Mutating an antibody Fv against the TrkA RCK C-terminal domain

The target is the RCK C-terminal domain of the Trk system potassium uptake protein TrkA from Escherichia coli O6:H1: VGVSSLRRGVAEAIEAVAHGDESTSRVVGRVIDEIKLPPGTIIGAVVRGNDVMIANDNLRIEQGDHVIMFLTDKKFITDVERLFQP

The starting Fv, with its heavy (H:) and light (L:) chains each numbered sequentially: VH: EVQLLESGGGLVQPGGSLRLSCAASGFTFSDFDMSWVRQAPGKGLEWVSSIWDNGSRTYYADSVKGRFTISRDNSKNTLYLQMNSLRAEDTAVYYCAREPAQVKSIPDNEPVWGQGTTVTVSS VL: QAVLTQPASLSASPGASASLTCTLRSGLSVGYRTIYWYQQKPGSPPQYLLRYYSDSDKQQGSGVPSRFSGSKDASANAGILLISGLQSEDEADYYCMILHYGRQVFGGGTKLTVL

Predicted complex (target, then binder):
């Protein structure tokens, strides 16, 4: 998981790789709208191979996707990390 | 033989507090997200609150946010709902529920409901 | 606008079939959602019947007769619960549910009467 601080620590940008499959992952095979995100956390973009897609509620996460997220409180970073663990 | 057994319901005056408990057995409690769902007399089902399997995140319906607190003790296989500042509209049967599993590799991953416990908020 | 809409009541004869609908509001697509179905008899808690995403991604609840099945009607933006060979014991309230922003959202329920 990559983390970048934004606006002097007011928000964080997080990149996580979707590992596993529908049987082992909370995110792989789910549309964004179905994922339980920590408060103040949104998915902004998904990178799949060479494609960069702006996130929308109906975009399904696939294995190997790089999911770009923004959150307003860095204390939830560990919850984001757990969300992407298989 | 998955079982969920709620307790702690009763009659309480508006503004009062009540703590519901749900004893879980027959499955690995710590593998599942849990929720409370209520049903007012003669009405449909209303989701109230959810908690992640490890307890680290909680979610609430707008109608109860700030008044109710969901918690769990995985060492005791027990889910709780602390209800404060109760109102007449909180009168309902409260069901403990094992949520649909989001991780399909977990055996016995179906949603399960308890028998419910009745909360009556009346002057 | 409610997220899920179910007709309030439905009647059907013993031995016939009932098709219960669960319509998603505009802006949500049934094609991208798993639809969960629950049965509730008077005085009892709800019981899980089945879930349906697609023919290759569905689950019949333990002990639920095969005459209960799920499907979708994409043109109506709806999940469908089909109950064939209706029996008097099928008289119950039926609720659909989806996950929406990670929260459980229930339909208003359909009271099925078997005459």
């Amino acid at each position: 998981v990559g983390v970048s601080s934004l606006r002097r620590g007011v928000a964080e940008a997080i990149e996580a790789v979707a590992h596993g499959d529908e049987s082992t992952s909370r995110v792989v095979g789910r549309v964004i709208d179905e994922i339980k995100l920590p408060p103040g956390t949104i998915i902004g973009a998904v990178v799949r191979g060479n494609d960069v897609m702006i996130a929308n509620d109906n975009l399904r996460i696939e294995q190997g996707d790089h999911v770009i997220m923004f959150l307003t409180d860095k204390k939830f970073i560990t919850d984001v990390e757990r969300l992407f663990q298989p | 033989e998955v079982q969920l057994l709620e307790s702690g319901g009763g009659l309480v005056q508006p503004g009062g507090s009540l703590r519901l408990s749900c004893a879980a057995s027959g499955f690995t409690f710590s593998d599942f997200d849990m929720s409370w769902v209520r049903q007012a007399p003669g009405k449909g089902l209303e989701w109230v609150s959810s908690i992640w399997d490890n307890g680290s995140r909680t979610y609430y319906a707008d109608s109860v946010k700030g008044r109710f607190t969901i918690s769990r003790d995985n060492s005791k296989n027990t889910l709780y709902l602390q209800m404060n500042s109760l109102r007449a509209e909180d009168t309902a049967v409260y069901y403990c529920a094992r949520e649909p599993a989001q991780v399909k590799s977990i055996p016995d991953n179906e949603p399960v409901w308890g028998q419910g416990t009745t909360v009556t908020v009346s002057s | 606008q409610a997220v899920l809409t179910q007709p309030a009541s439905l009647s059907a004869s013993p031995g016939a079939s009932a098709s219960l609908t669960c319509t998603l509001r505009s802006g949500l697509s049934v094609g991208y959602r798993t639809i969960y179905w629950y049965q509730q008899k008077p005085g009892s808690p709800p019981q899980y019947l089945l879930r349906y995403y697609s023919d290759s991604d569905k689950q019949q609840g333990s002990g639920v007769p095969s005459r209960f099945s799920g499907s979708k009607d994409a043109s109506a933006n709806a999940g469908i619960l089909l109950i064939s060979g209706l029996q008097s014991e099928d008289e119950a309230d039926y609720y659909c549910m989806i996950l929406h922003y990670g929260r459980q959202v229930f339909g208003g329920g359909t009271k099925l009467t078997v005459l």

All structures and changes in binding described here are predictions, not measurements.

1. How does H:N54Y affect binding? Predicted binding is about the same. The tyrosine in CDR-H2 rests against target R82, but the starting design has no reliable pose to compare it with. The mutation is not kept.

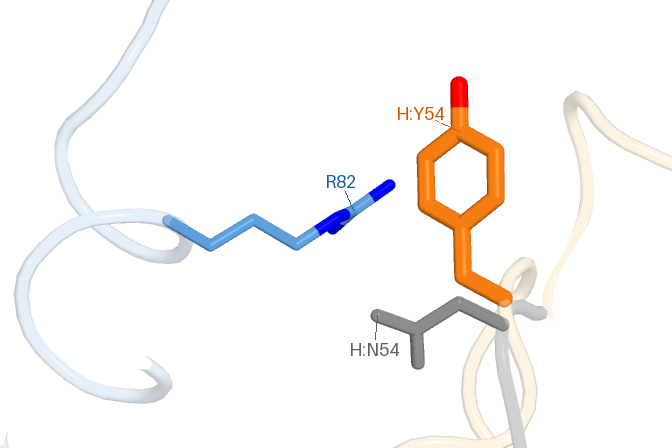
H:N54Y beside target R82, with the old side chain in gray, the new one in orange and the target in blue. In every panel, a dashed line is a polar contact in that particular model; the text goes by what most predictions agree on, which may be fewer bonds.

2. Can the H:K104A variant out-bind the starting design? No, it is predicted to fall short. The mutation removes a long, positive side chain from CDR-H3. Neither design can be placed on the target with confidence, so contacts cannot explain the loss.

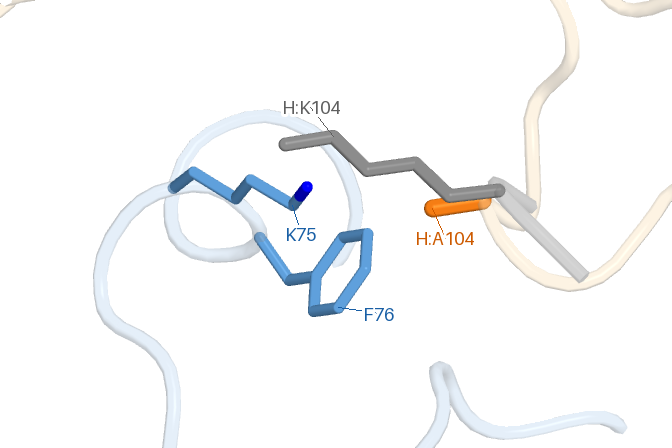
H:K104A with target K75 and F76, the old binder laid onto the new pose.

3. True or false: with L:Y32V, the Fv binds less well than the starting design? False; it is predicted to bind far better. The Fv now has a well-defined pose, in which this CDR-L1 valine packs against target V31, N58 and R60, and its backbone hydrogen-bonds to R60. A compact, nonpolar side chain may fit here more easily than a large ring. This becomes the best design so far.

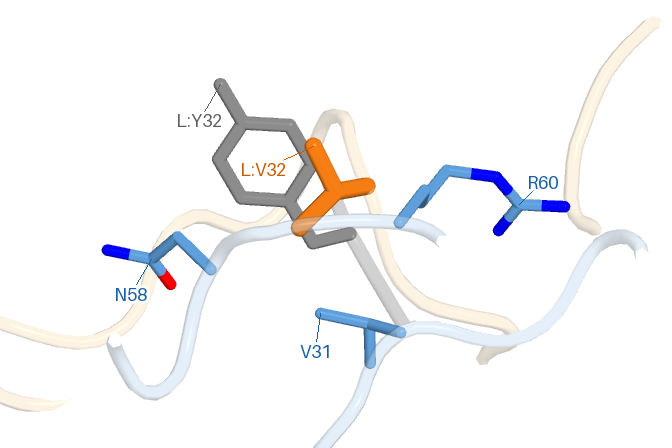
L:Y32V with target V31, N58 and R60.

4. Suppose H:Q102L/L:V32K is introduced: what happens to binding? It is expected to weaken greatly. In CDR-H3, H:102 trades a backbone hydrogen bond to target R30 for packing against R26. The lysine at L:32 still touches target N58 but loses V31 and R60. A positive charge may be unwelcome near R60, though either mutation could be responsible.

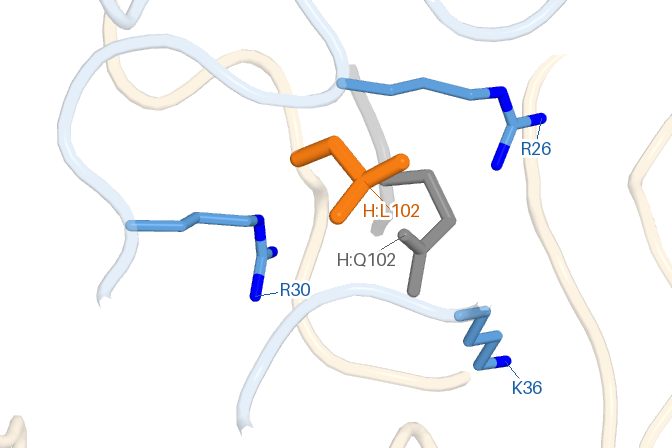
H:Q102L with target R26, R30 and K36.

5. What does L:Y101R do to binding? It improves predicted binding. This CDR-L3 position keeps its backbone hydrogen bonds with target D33, while the tyrosine's hydrogen bond and packing with target D57 disappear. Arginine plausibly suits these two acidic neighbours, although no salt bridge appears in this model. The mutation is carried forward.

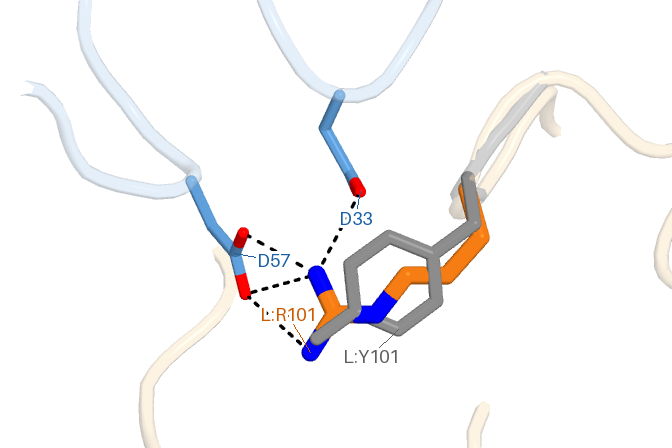
L:Y101R with target D33 and D57.

6. Can H:E99R/L:L28I out-bind the best design so far? No, the prediction puts it far behind. Beforehand, H:E99 in CDR-H3 forms a salt bridge with target K36, and L:L28 in CDR-L1 lies against target D57. Afterwards, there is no trustworthy pose. Reversing the charge opposite K36 is a likely cause, but it is not tested alone.

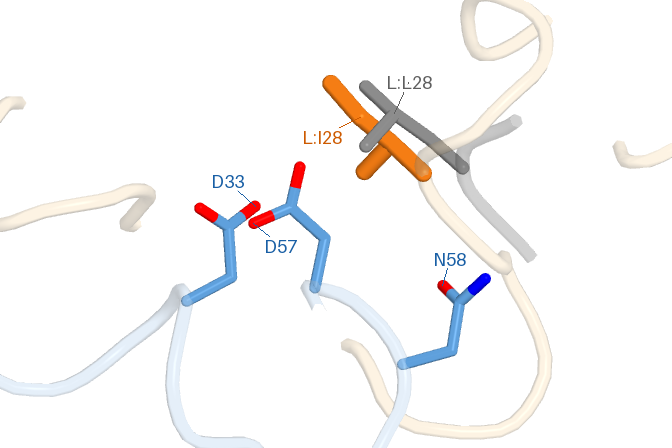
L:L28I with target D33, D57 and N58, the variant laid onto the earlier design's pose.

7. True or false: L:Y53K weakens binding relative to the best design so far? False; computed binding is about as good. The CDR-L2 tyrosine hydrogen-bonds to and packs against target R60. Lysine instead bonds to the backbone of target G29, bringing its positive charge near R60, and H:D33 loses its packing against target K36. The changes may roughly cancel, and the variant is not adopted.

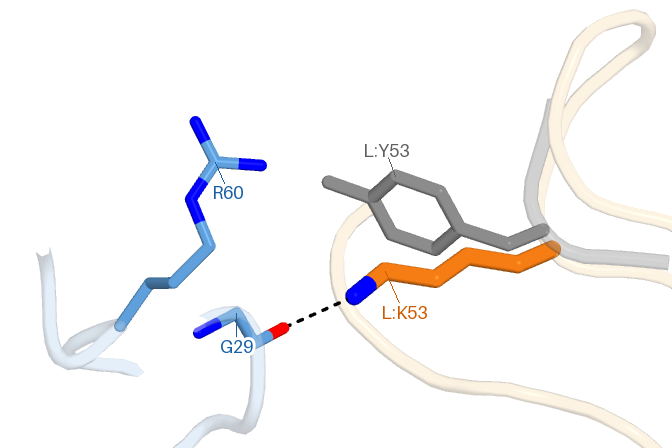
L:Y53K with target G29 and R60.

8. What happens if H:K104Q/L:D57Y is introduced? Predicted binding drops sharply. Glutamine at H:104 preserves the backbone hydrogen bond and packing with target S23. In CDR-L2, tyrosine removes a negative charge near target E22 but only grazes that residue. Elsewhere, L:R33 stops packing against target D33. These modest changes do not readily explain so large a loss.

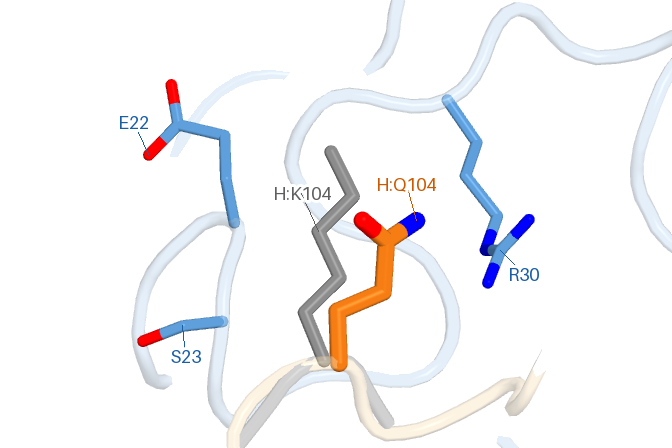
H:K104Q with target E22, S23 and R30.

9. How does binding respond to L:S29I? It is essentially unchanged in the model. The backbone of this CDR-L1 residue hydrogen-bonds to target N58 with either side chain. Isoleucine adds packing against N58 without evident benefit, so serine stays.

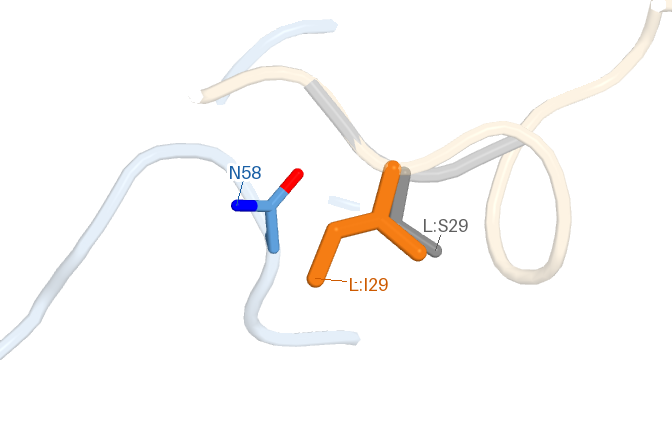
L:S29I beside target N58.

10. Can H:E99D/H:K104Y bind more tightly than the best design so far? No, it is predicted to bind less well. The shorter aspartate still forms the salt bridge with target K36, and tyrosine keeps the contacts with target S23. However, H:D33, H:W52 and H:Y59 all lose their packing against K36, while H:W52 picks up target L83. Looser packing around K36 may be the cost, but neither mutation can be singled out.

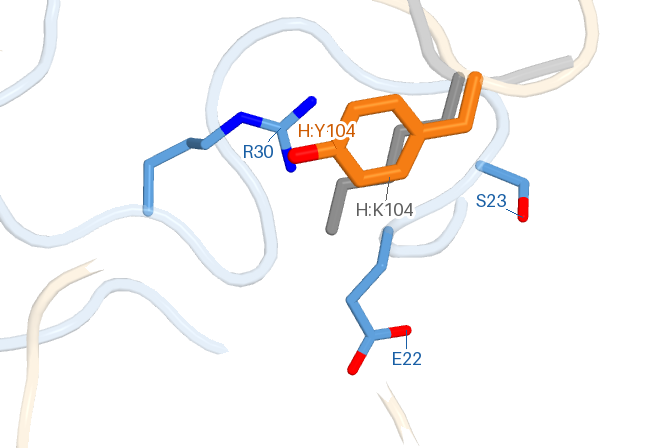
H:K104Y with target E22, S23 and R30.

11. True or false: with H:N54V, the Fv no longer matches the best design so far? True, its predicted binding is weaker. Valine packs against target R82, which asparagine hardly reaches. H:D33 and H:D53 gain salt bridges to target R26, H:Q102 replaces H:V103 against R26, and H:D33 loses its packing with target K36. This rearrangement may cost more than the new contacts supply.

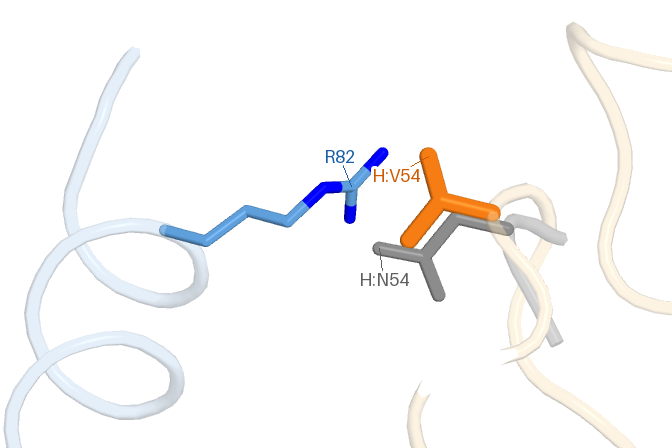
H:N54V beside target R82.

12. Suppose the Fv receives H:R57V/L:Y53K: what follows? Binding is expected to improve. In CDR-H2, valine gives up the arginine's salt bridge with target D79, still packs against F76 and D79, and touches P38 instead of P39. H:S56 gains a hydrogen bond to target D79, H:Y59 gains one to the backbone of target K36, and H:W52 meets target L83. H:W52 and H:D33 both lose packing against K36. L:K53 behaves as in trial 7, where it is neutral alone, which suggests that the gain comes from the valine or the combination. Both mutations are carried forward.

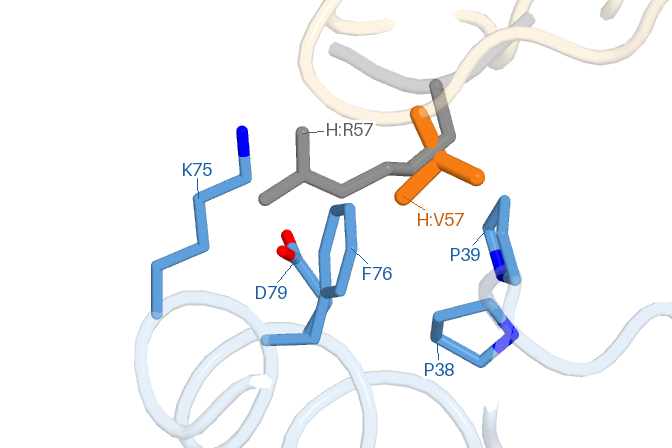
H:R57V with target P38, P39, K75, F76 and D79.

13. What is the effect of L:R101L? Modelled binding stays about level. Leucine retains the backbone hydrogen bonds with target D33, while CDR-L1 contacts shuffle among target V31, D57, N58 and R60. Positive charge therefore seems unnecessary here, and the gain in trial 5 may owe more to removing tyrosine. Arginine stays.

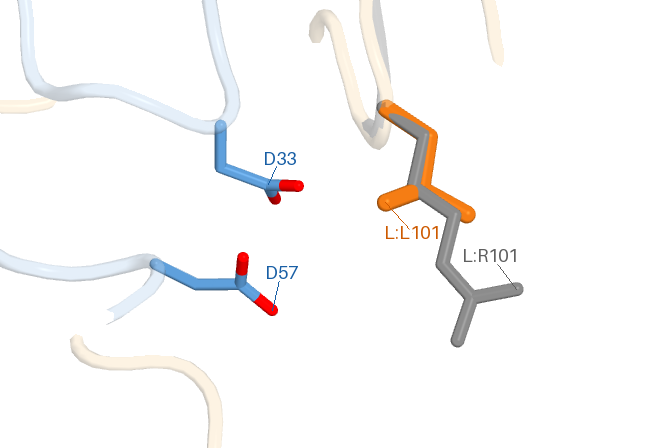
L:R101L with target D33 and D57.

14. Can L:S29R/L:H100K out-bind the best design so far? No, the prediction is a tie. L:R29 keeps the backbone bond to target N58 and adds packing. In CDR-L3, L:K100 replaces a hydrogen bond to target D33 with a salt bridge, and L:R101 gains bridges to target D33 and D57. Lost contacts, of H:Y59 with target K36 and of L:R33 with target V31 and D57, may offset these. Neither mutation is kept.

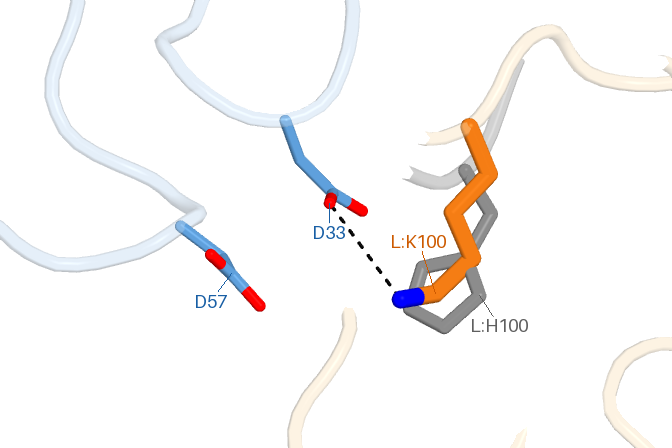
L:H100K with target D33 and D57.

15. True or false: H:K104A weakens the best design so far? False; it is predicted to bind about as well. Alanine keeps the backbone hydrogen bond and packing with target S23, although H:V103 loses target R26. The long side chain appears dispensable here, so the loss in trial 2 may depend on the rest of that design. Lysine stays.

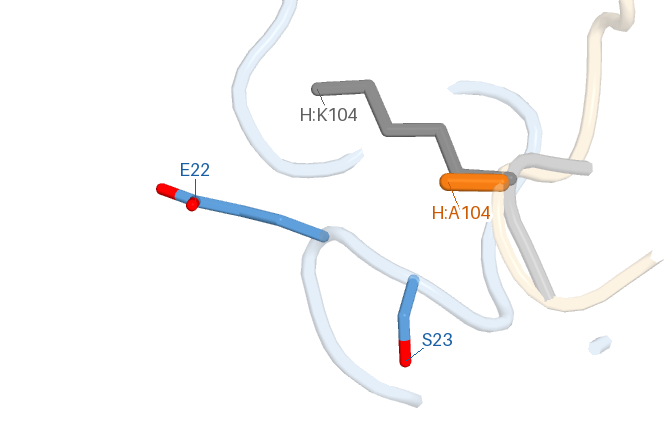
H:K104A with target E22 and S23.

16. What happens to binding if H:W52Y/L:L99H is introduced? Little change is predicted. The CDR-H2 tryptophan lies against target P38, D79 and L83, whereas tyrosine packs against target K36 and hydrogen-bonds to its backbone. In CDR-L3, histidine touches target E34 as leucine does, and L:R101 gains salt bridges to target D33 and D57. The new contacts seem no better than the old, and the pair is dropped.

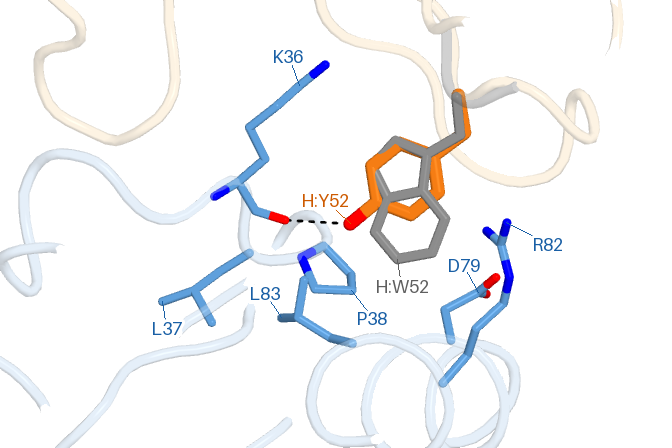
H:W52Y with target K36, L37, P38, D79, R82 and L83.

17. How does H:T58W affect binding? Computed binding is about the same. Threonine and tryptophan both merely brush target P39, so the extra bulk at this CDR-H2 position probably lies outside the interface. Threonine stays.

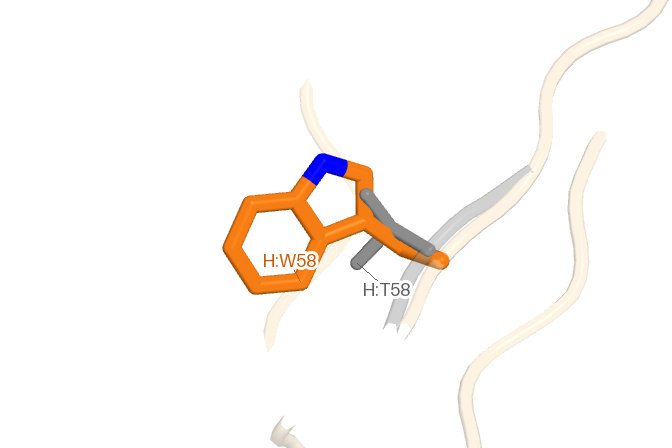
H:T58W, with no target residue close enough to be drawn.

18. Can H:S56Y/L:L99F out-bind the best design so far? No, their predicted binding is similar. In CDR-H2, tyrosine loses the serine's hydrogen bond to target D79 and only skims F76 and D79. Phenylalanine at L:99 rests against target E34 as leucine does. Both positions appear tolerant, at least in combination, and neither mutation is kept.

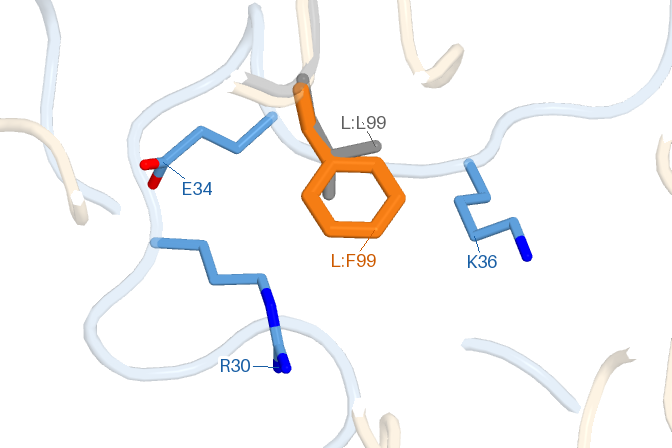
L:L99F with target R30, E34 and K36.

The best design overall comes from trial 12 and carries H:R57V/L:Y32V/L:Y53K/L:Y101R. It has a confidently modelled interface and is predicted to bind far better than the start.

Its sequence is: VH: EVQLLESGGGLVQPGGSLRLSCAASGFTFSDFDMSWVRQAPGKGLEWVSSIWDNGSVTYYADSVKGRFTISRDNSKNTLYLQMNSLRAEDTAVYYCAREPAQVKSIPDNEPVWGQGTTVTVSS VL: QAVLTQPASLSASPGASASLTCTLRSGLSVGVRTIYWYQQKPGSPPQYLLRYKSDSDKQQGSGVPSRFSGSKDASANAGILLISGLQSEDEADYYCMILHRGRQVFGGGTKLTVL

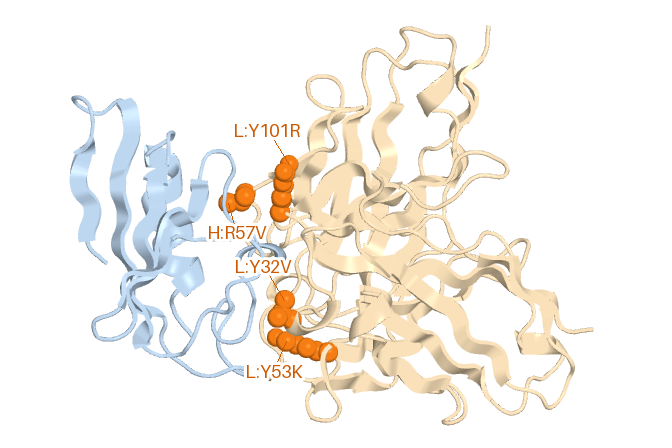
The final complex, with the target in pale blue, the Fv in pale orange and side chains that differ from the start as orange spheres.

Against this target, the predictions favor compact, nonpolar side chains at two places. The clearest is L:V32, against target V31 and N58. The other, tested only alongside L:Y53K, is H:V57, against target P38, F76 and D79. At L:101, whose backbone bonds to target D33, arginine does better than tyrosine, and leucine serves about as well as arginine.

The favored interface also pairs opposite charges. Acidic H:D33 and H:E99 meet target K36, with H:Y59 packed alongside, while H:D53 meets target R82 and L:R33 meets target D33. L:29 and H:104 hydrogen-bond through their backbones, to target N58 and S23 respectively, and accept some other side chains in this pose.

The predictions argue against tyrosine at L:32 and valine at H:54. With less certainty, because the mutations come in pairs, they also discourage lysine at L:32, leucine at H:102, tyrosine at L:57, glutamine or tyrosine at H:104, and replacing H:E99. Extra bulk at the edge of the interface and extra salt bridges to target D33 and D57 bring no predicted gain.